The surface this nanobody covers on a bacterial N-acetyltransferase runs from the exposed face of a helix, across the end of a strand, to the loop beyond it. Acidic side chains dot the patch, mixed with tyrosines, glutamines and leucine. The structures and binding effects described here all come from modelling, and experiments might tell a different story.

Target sequence: MPVIDYVFRAAQSCEVAEIFGLYVERVRWMDENNINQWNTTGYLERYPVSYYKEQCELGTLYILLNANDGKLAGAVVLYQSDDRWLDKADVPAYYIHNLVTAPGVKGAGVRIIEESERLGIEHGKHCMRLDCAEDNIYLNEYYASKGYVEAGRCKDGLYVGIRREKRLPVIISRL

Starting nanobody: DVQLQASGGGSVQAGGSLRLSCVASQNMSMRNTMGWYRQVPGSQRERVALIQGGDVSQAGSVEGRFTISRDNAKNSIYLQMNNLKPEDSAVYYCRARSRGEYWGQGTQVTVSS

Co-folded model of the target and the binder:
């Protein structure tokens, strides 16, 4: 695998419009490839540009940048709580939401997940959590292959998701 | 279709404290962003504080003095305002994002020197 030098950091408010463009482009890509997910569920109406501005202000919106040319490679929103996980809320965790990659940037999704896990360790989180649609076999197999173990189901209207979590290394504090 | 009722405003001398409350007419998910904004006549509304689950943010001008909090059982958010200054005088509005954007009618805060 070629190693691309990346920067992973919180977004700045002036970057939000460009970040939102990634989601618009992903919805267009789903239409072009006959995929029925974000493009058929009103994703952009539910997560408009003002949502990402709020996440930026909350410090939960992160971006991956190519360190050599500064180009945006992807974005993610990391919550610290999620009511889909109330039964396990006593464990400190990051909750991965709104993960998107720029077209043609191979491995950006993997890198965003790795950087998010690294951030979780740095910030004292014991696990990473997410949910994905139960009928998305590819994404479920993908996260399982990355160590995200099934942790039950969740429902939100017509959405039925599989909850997944990955334990982060327990680091004995020396510093 | 979400109704927001803000209360707790009033008049106070500089250095004083107030606590604002905002009650939503229905349960709000921890994934929904709620917050407080304020407006002085002739100016645009400015963000004061946001809360989404365990994530909070305060504007730099109120950092260390104002604290936003949420009580999901009461469908409420609060703004504890300490060490108030005359420049904090404004109408304070609560806001919620759900399927749409919803605003309360506001509560007046007046801080005299």
């Amino acid at each position: 695998m070629p190693v691309i030098d990346y920067v992973f950091r919180a977004a700045q408010s002036c970057e939000v419009a460009e970040i939102f463009g990634l989601y618009v482009e992903r919805v267009r890509w789903m239409d072009e490839n006959n995929i029925n997910q974000w493009n058929t569920t009103g994703y952009l109406e539910r997560y408009p540009v003002s949502y990402y501005k709020e996440q930026c202000e909350l410090g939960t919106l992160y971006i991956l940048l190519n360190a050599n040319d500064g180009k945006l490679a992807g974005a993610v929103v990391l919550y610290q709580s999620d009511d889909r996980w109330l039964d396990k809320a006593d464990v400190p965790a990051y909750y991965i939401h709104n993960l998107v990659t720029a077209p043609g940037v191979k491995g950006a999704g993997v890198r965003i997940i790795e950087e998010s896990e690294r951030l979780g360790i740095e910030h004292g989180k014991h696990c990473m959590r997410l949910d994905c649609a139960e009928d998305n076999i590819y994404l479920n197999e993908y996260y399982a292959s990355k160590g995200y173990v099934e942790a039950g189901r969740c429902k939100d209207g017509l959405y039925v998701g599989i909850r997944r979590e990955k334990r982060l290394p327990v680091i004995i504090s020396r510093l | 279709d979400v109704q927001l009722q803000a209360s707790g405003g009033g008049s106070v001398q500089a250095g004083g404290s107030l606590r604002l409350s905002c009650v939503a007419s229905q349960n709000m998910s921890m994934r929904n962003t709620m917050g407080w904004y304020r407006q002085v006549p002739g100016s645009q509304r400015e963000r004061v504080a946001l809360i989404q689950g365990g994530d909070v943010s305060q504007a730099g001008s109120v950092e260390g003095r104002f604290t936003i909090s949420r009580d999901n059982a009461k469908n409420s958010i609060y703004l504890q305002m300490n060490n108030l200054k005359p420049e904090d005088s404004a109408v304070y509005y609560c806001r919620a994002r759900s399927r749409g954007e919803y605003w309360g009618q506001g509560t007046q805060v007046t801080v005299s020197s």

Residues are numbered sequentially along each chain, without an antibody numbering scheme. At the start, the binder's CDR1 reaches target D82 and D83, its CDR2 lies across target L58, Y79 and Q80, and its R95 and R97 in CDR3 pair with target E54 on the helix. Every edit is to the binder, and each variant is built on and compared with the incumbent, the best design so far.

What does D55→T do in CDR2?

Prediction: Essentially no change, so the starting design remains the incumbent. The aspartate rests against target T60 and Q80, hydrogen bonding to both the side chain and backbone of Q80. Threonine keeps the side-chain bond and leans on target L58 instead, while binder G54 loses its backbone bond to target S81. The new nonpolar contact may just offset the lost bonds.

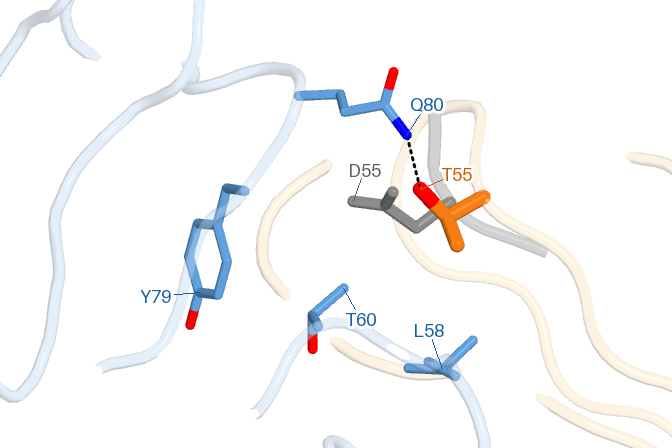
D55→T beside target L58, T60, Y79 and Q80, with the old side chain gray, the new one orange and target residues blue. The close-ups each come from a single predicted structure, whose polar contacts are dashed; some don't hold up in repeat predictions, and the text doesn't count them.

How does T33→I fare in CDR1?

Prediction: The effect is about neutral, and the edit is not kept. Isoleucine has no hydroxyl to continue threonine's hydrogen bond to target E54, but it lies against both E54 and L58. In CDR2, bonds to target S81 and the Q80 backbone also disappear. Polar contacts seem to be traded evenly for hydrophobic packing.

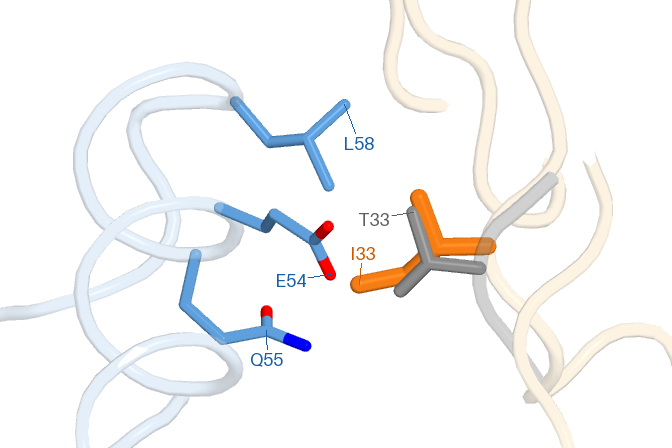
T33→I with target E54, Q55 and L58.

What happens with T33→D/L50→Y, in CDR1 and CDR2?

Prediction: A large predicted loss, and the incumbent stands. The variant cannot be placed reliably on the target, so its contacts are unknown. Aspartate would put a negative charge next to target E54, and tyrosine might crowd the spot where binder L50 fits against target E54, E57 and L58. Either edit, or both, could be responsible.

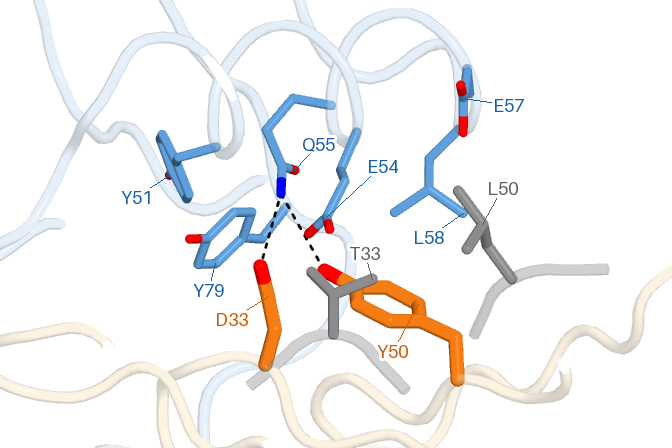
T33→D/L50→Y with target Y51, E54, Q55, E57, L58 and Y79.

What comes of G53→R/D55→R, both in CDR2?

Prediction: This is a far poorer predicted binder and is set aside. In the incumbent, G53 only grazes target S81, while D55 bonds to target Q80. The variant finds no dependable binding position. Arginines might seem suited to an acidic surface, but such long side chains may not fit where the loop runs close to the target. Their separate effects are unknown.

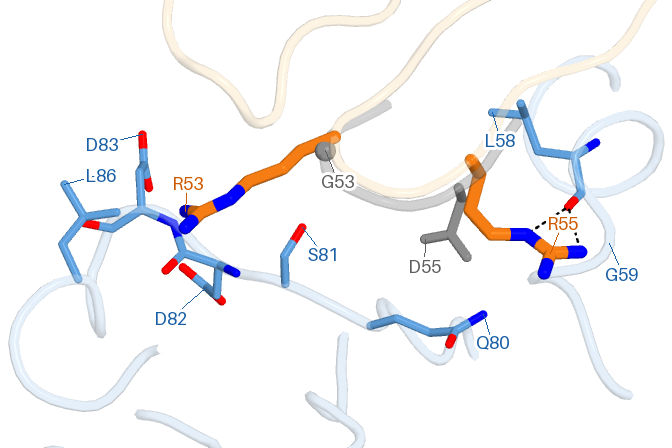
G53→R/D55→R near target L58, Q80, S81, D82 and D83.

And T33→K on its own?

Prediction: The predicted effect is strongly negative, so threonine stays. Lysine could in principle replace the hydrogen bond to target E54 with a salt bridge, yet no trustworthy complex emerges. Since isoleucine is tolerated here, lysine's length or charge is the likely problem. Binder R95 and R97 already pair with E54, which may leave little use for another positive group.

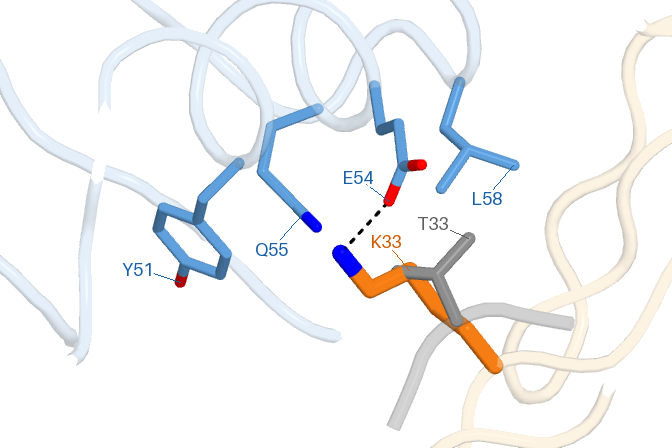
T33→K with target Y51, E54, Q55 and L58.

What is the effect of M30→L/N32→D in CDR1?

Prediction: A predicted gain, making this variant the incumbent. Leucine does what methionine did, resting against target D83 and bonding to it through the binder's backbone. N32 had no lasting contact, whereas aspartate just brushes target R46, and binder S98 gains a backbone hydrogen bond to that arginine. A negative charge near R46 may help, as may the less flexible leucine, but the edits cannot be credited separately.

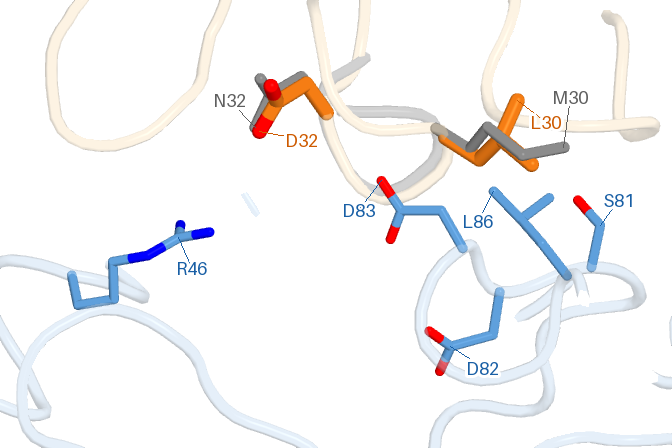
M30→L/N32→D with target R46, S81, D82, D83 and L86.

Does S98→A in CDR3 make a difference?

Prediction: Hardly any, and the incumbent keeps serine. The backbone bond from position 98 to target R46 disappears, and alanine makes no steady contact in its place. That bond therefore seems to contribute little and is unlikely to explain the preceding gain by itself.

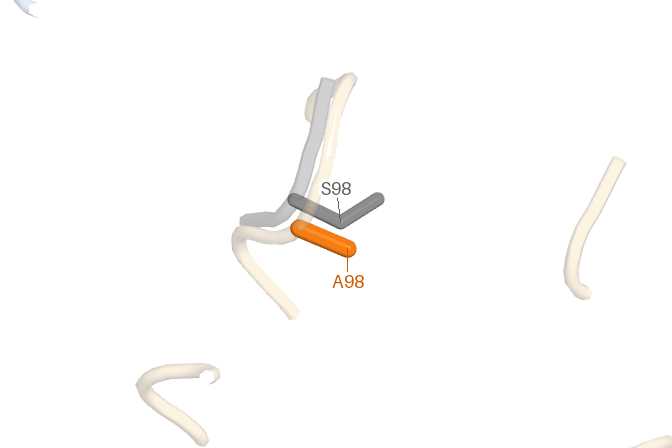
S98→A, with no target residue near enough to be drawn.

What does D55→T do with L30 and D32 in place?

Prediction: This time the variant is a better predicted binder, and it becomes the incumbent. Threonine gives up the bond to the target's Q80 backbone, keeps the one to its side chain and touches both L58 and T60. Binder G53 now forms backbone-to-backbone hydrogen bonds with target Q80 and S81, and binder Q52 bonds to target Y79. Some contacts fade, including that of binder R31 with target D82. The small, uncharged side chain may let CDR2 settle closer, though its earlier neutral result shows that the benefit depends on the rest of the binder.

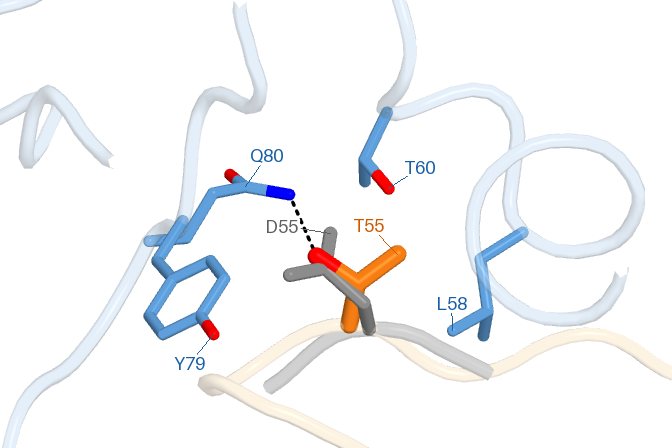
D55→T with target L58, T60, Y79 and Q80.

How does the binder respond to Q52→N/R97→Y, in CDR2 and CDR3?

Prediction: With a large predicted loss, so neither edit is kept. Asparagine preserves glutamine's hydrogen bonds to target Q55 and Y79. Tyrosine, however, gives up arginine's salt bridge to target E54 and hydrogen bond to S50, reaching instead to P48 and the E45 backbone. Binder L30 also loses its bond to target D83. The missing charge pair is the likelier cause, although the edits are not tested apart.

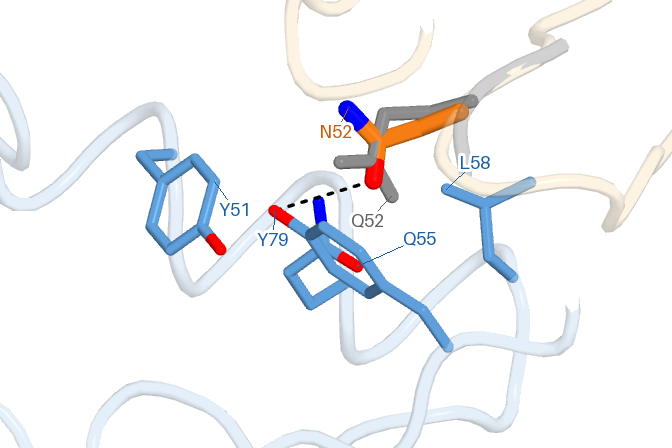
The Q52→N edit with target Y51, Q55, L58 and Y79.

What follows from R31→F in CDR1?

Prediction: The predicted effect is negative and large, and arginine stays. In the incumbent, R31 lies against target Y79 and forms a salt bridge with D156, despite the like charge of target R84 nearby. Phenylalanine makes no lasting contact, and binder S29 and L30 both let go of target D83. New contacts along the helix do not compensate. The arginine appears to anchor this stretch of CDR1 among the target's aspartates.

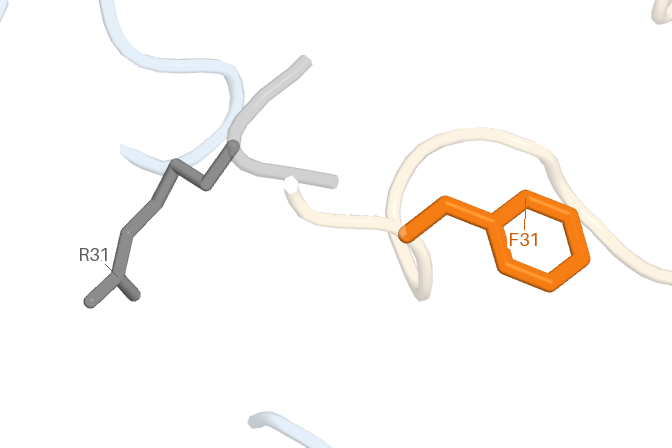
R31→F, with the old binder laid onto the new pose and no target residue near enough to be drawn.

Where does L30→F/G54→A, in CDR1 and CDR2, leave the design?

Prediction: It is a much poorer predicted binder, and the incumbent is unchanged. Phenylalanine spreads over target D82, D83 and L86 but lacks leucine's backbone bond to D83. Alanine merely skims target S81, where glycine made a backbone bond. Hydrogen bonds from binder T33, Q52 and G53 to target E54, Y79 and Q80, respectively, go too. Wider contact apparently fails to make up for the disturbed bonding, though which edit disturbs it is unresolved.

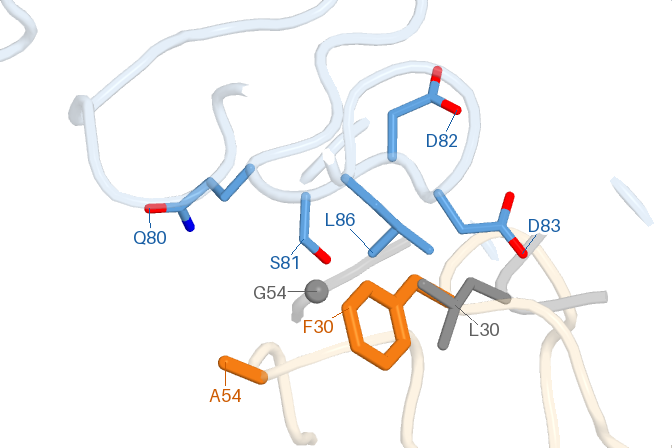
L30→F/G54→A with target Q80, S81, D82, D83 and L86.

What does T33→I do now that the binder carries T55?

Prediction: Again there is no real change, and the edit is not adopted. Isoleucine exchanges the hydrogen bond to target E54 for packing against Y51, E54 and L58. Meanwhile binder G53 loses its backbone bonds to target Q80 and S81, and binder Q52 its bond to Y79. A fuller fit on the helix seems to be balanced by a looser CDR2.

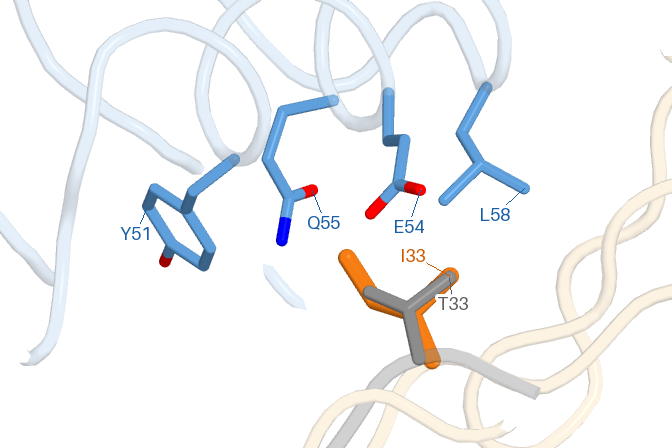
T33→I with target Y51, E54, Q55 and L58.

What about the combination T33→I/G54→I?

Prediction: The predicted effect is positive, and both edits join the incumbent. I33 nestles among target Y51, E54, Q55 and L58. I54 retains glycine's backbone bond to target S81 and adds a side chain that rests against Q80. Binder R31 gains a salt bridge to target D83, and framework Y37 bonds to target E54, perhaps standing in for threonine's hydroxyl. The G53 and Q52 bonds lost with T33→I alone are lost here too. Because that single edit was neutral on the same incumbent, the gain appears to need I54, either by itself or in partnership with I33.

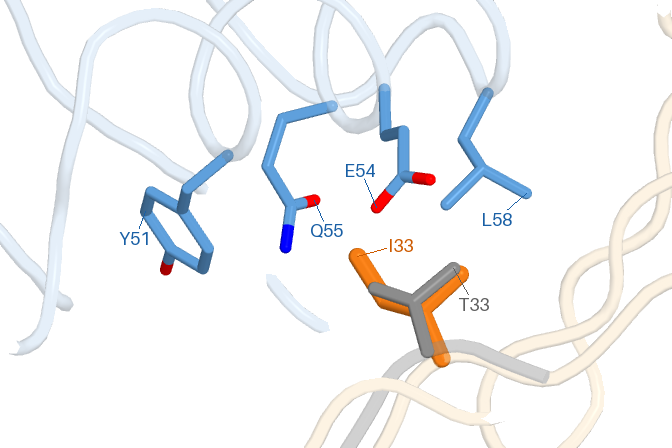
The T33→I edit with target Y51, E54, Q55 and L58.

How do Q52→N/R95→T, in CDR2 and CDR3, compare?

Prediction: About level, so the incumbent holds. Asparagine touches target L58 in place of glutamine's contacts with Q55 and Y79, and threonine gives up R95's salt bridge to target E54. That bridge seems dispensable while binder R97 remains. The tolerance of asparagine here also points toward R97→Y as the cause of the earlier loss, although the surrounding sequence differs.

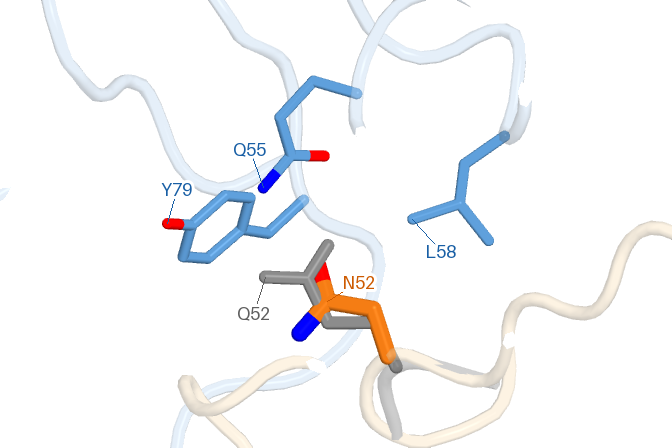
The Q52→N edit with target Q55, L58 and Y79.

What happens when T55→D restores the original CDR2 residue?

Prediction: A predicted loss, so threonine is retained. Aspartate still hydrogen bonds to target Q80 and lies against T60 and Q80, but it leaves L58. Binder I54 and L30 lose their backbone bonds to target S81 and D83, despite some added packing along the helix. This supports the idea that threonine helps seat the loops once CDR1 has been edited.

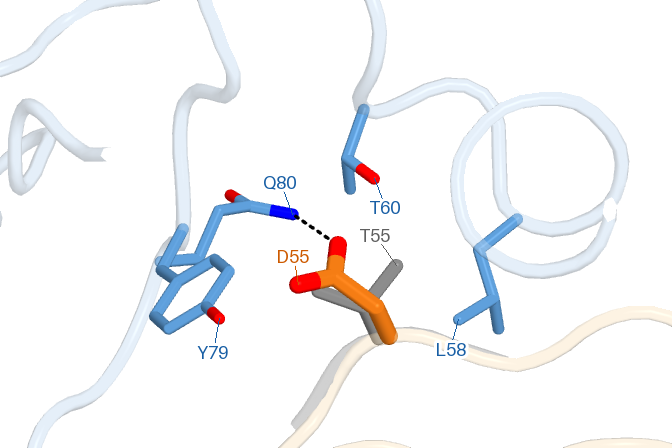
T55→D with target L58, T60, Y79 and Q80.

What is the result of Q52→Y/S98→L, in CDR2 and CDR3?

Prediction: This variant is a far poorer predicted binder and is dropped. Tyrosine covers target Q55, L58 and Y79, bonding to Y79 rather than Q55, while leucine loses serine's backbone bond to target R46. Binder R31 gains a hydrogen bond to target H97 but forfeits its salt bridges to D83 and D156. Since the R46 bond was expendable earlier, added bulk at either position may be shifting the binder and costing R31 its partners.

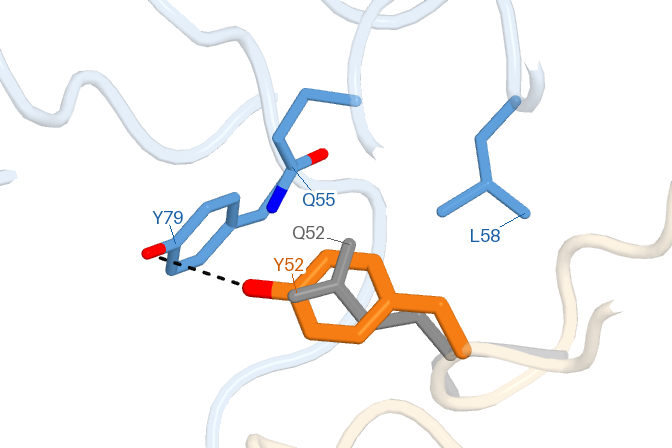
The Q52→Y edit with target Q55, L58 and Y79.

The best design overall carries M30→L/N32→D/T33→I/G54→I/D55→T. It shows a large predicted gain over the start, and its interface is modelled with confidence.

Final nanobody: DVQLQASGGGSVQAGGSLRLSCVASQNMSLRDIMGWYRQVPGSQRERVALIQGITVSQAGSVEGRFTISRDNAKNSIYLQMNNLKPEDSAVYYCRARSRGEYWGQGTQVTVSS

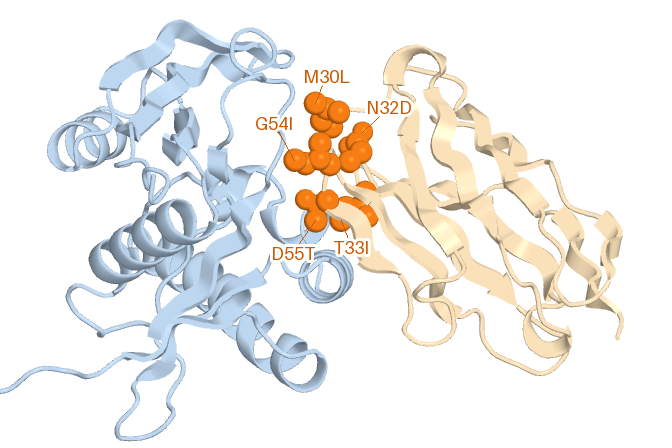
The whole final complex, with the target pale blue, the binder pale orange and side chains that differ from the start as orange spheres.

What, then, does this target want from a binder?

The predictions favor positive charge at particular places. The clearest is binder R31, which pairs with target D82, D83 and D156 while neighboring S29 and L30 hold D83. Binder R97 also appears important at target E54 and S50, whereas R95 and S98 seem more forgiving. Framework R47 pairs with target E57 but is untested, and D32 is favored only as tested alongside L30.

Between the charged sites, the predictions favor compact, uncharged side chains. Binder I33 and L50 cover the helix around target E54 and L58, Q52 meets target Q55 and Y79, and I54 and T55 fit beside target Q80, with a backbone bond from I54 to S81. These preferences depend on context, since I33 and T55 each make no difference when first tried alone.

They disfavor lysine at binder position 33 and phenylalanine at 31. With less certainty, because the edits come in pairs, they also disfavor aspartate at 33, arginines at 53 and 55, and aromatic rings at 30, 50, 52 and 97. Above all, avoid adding charge or bulk at the expense of R31's salt bridges and the backbone bonds to the target's S81–D83 loop.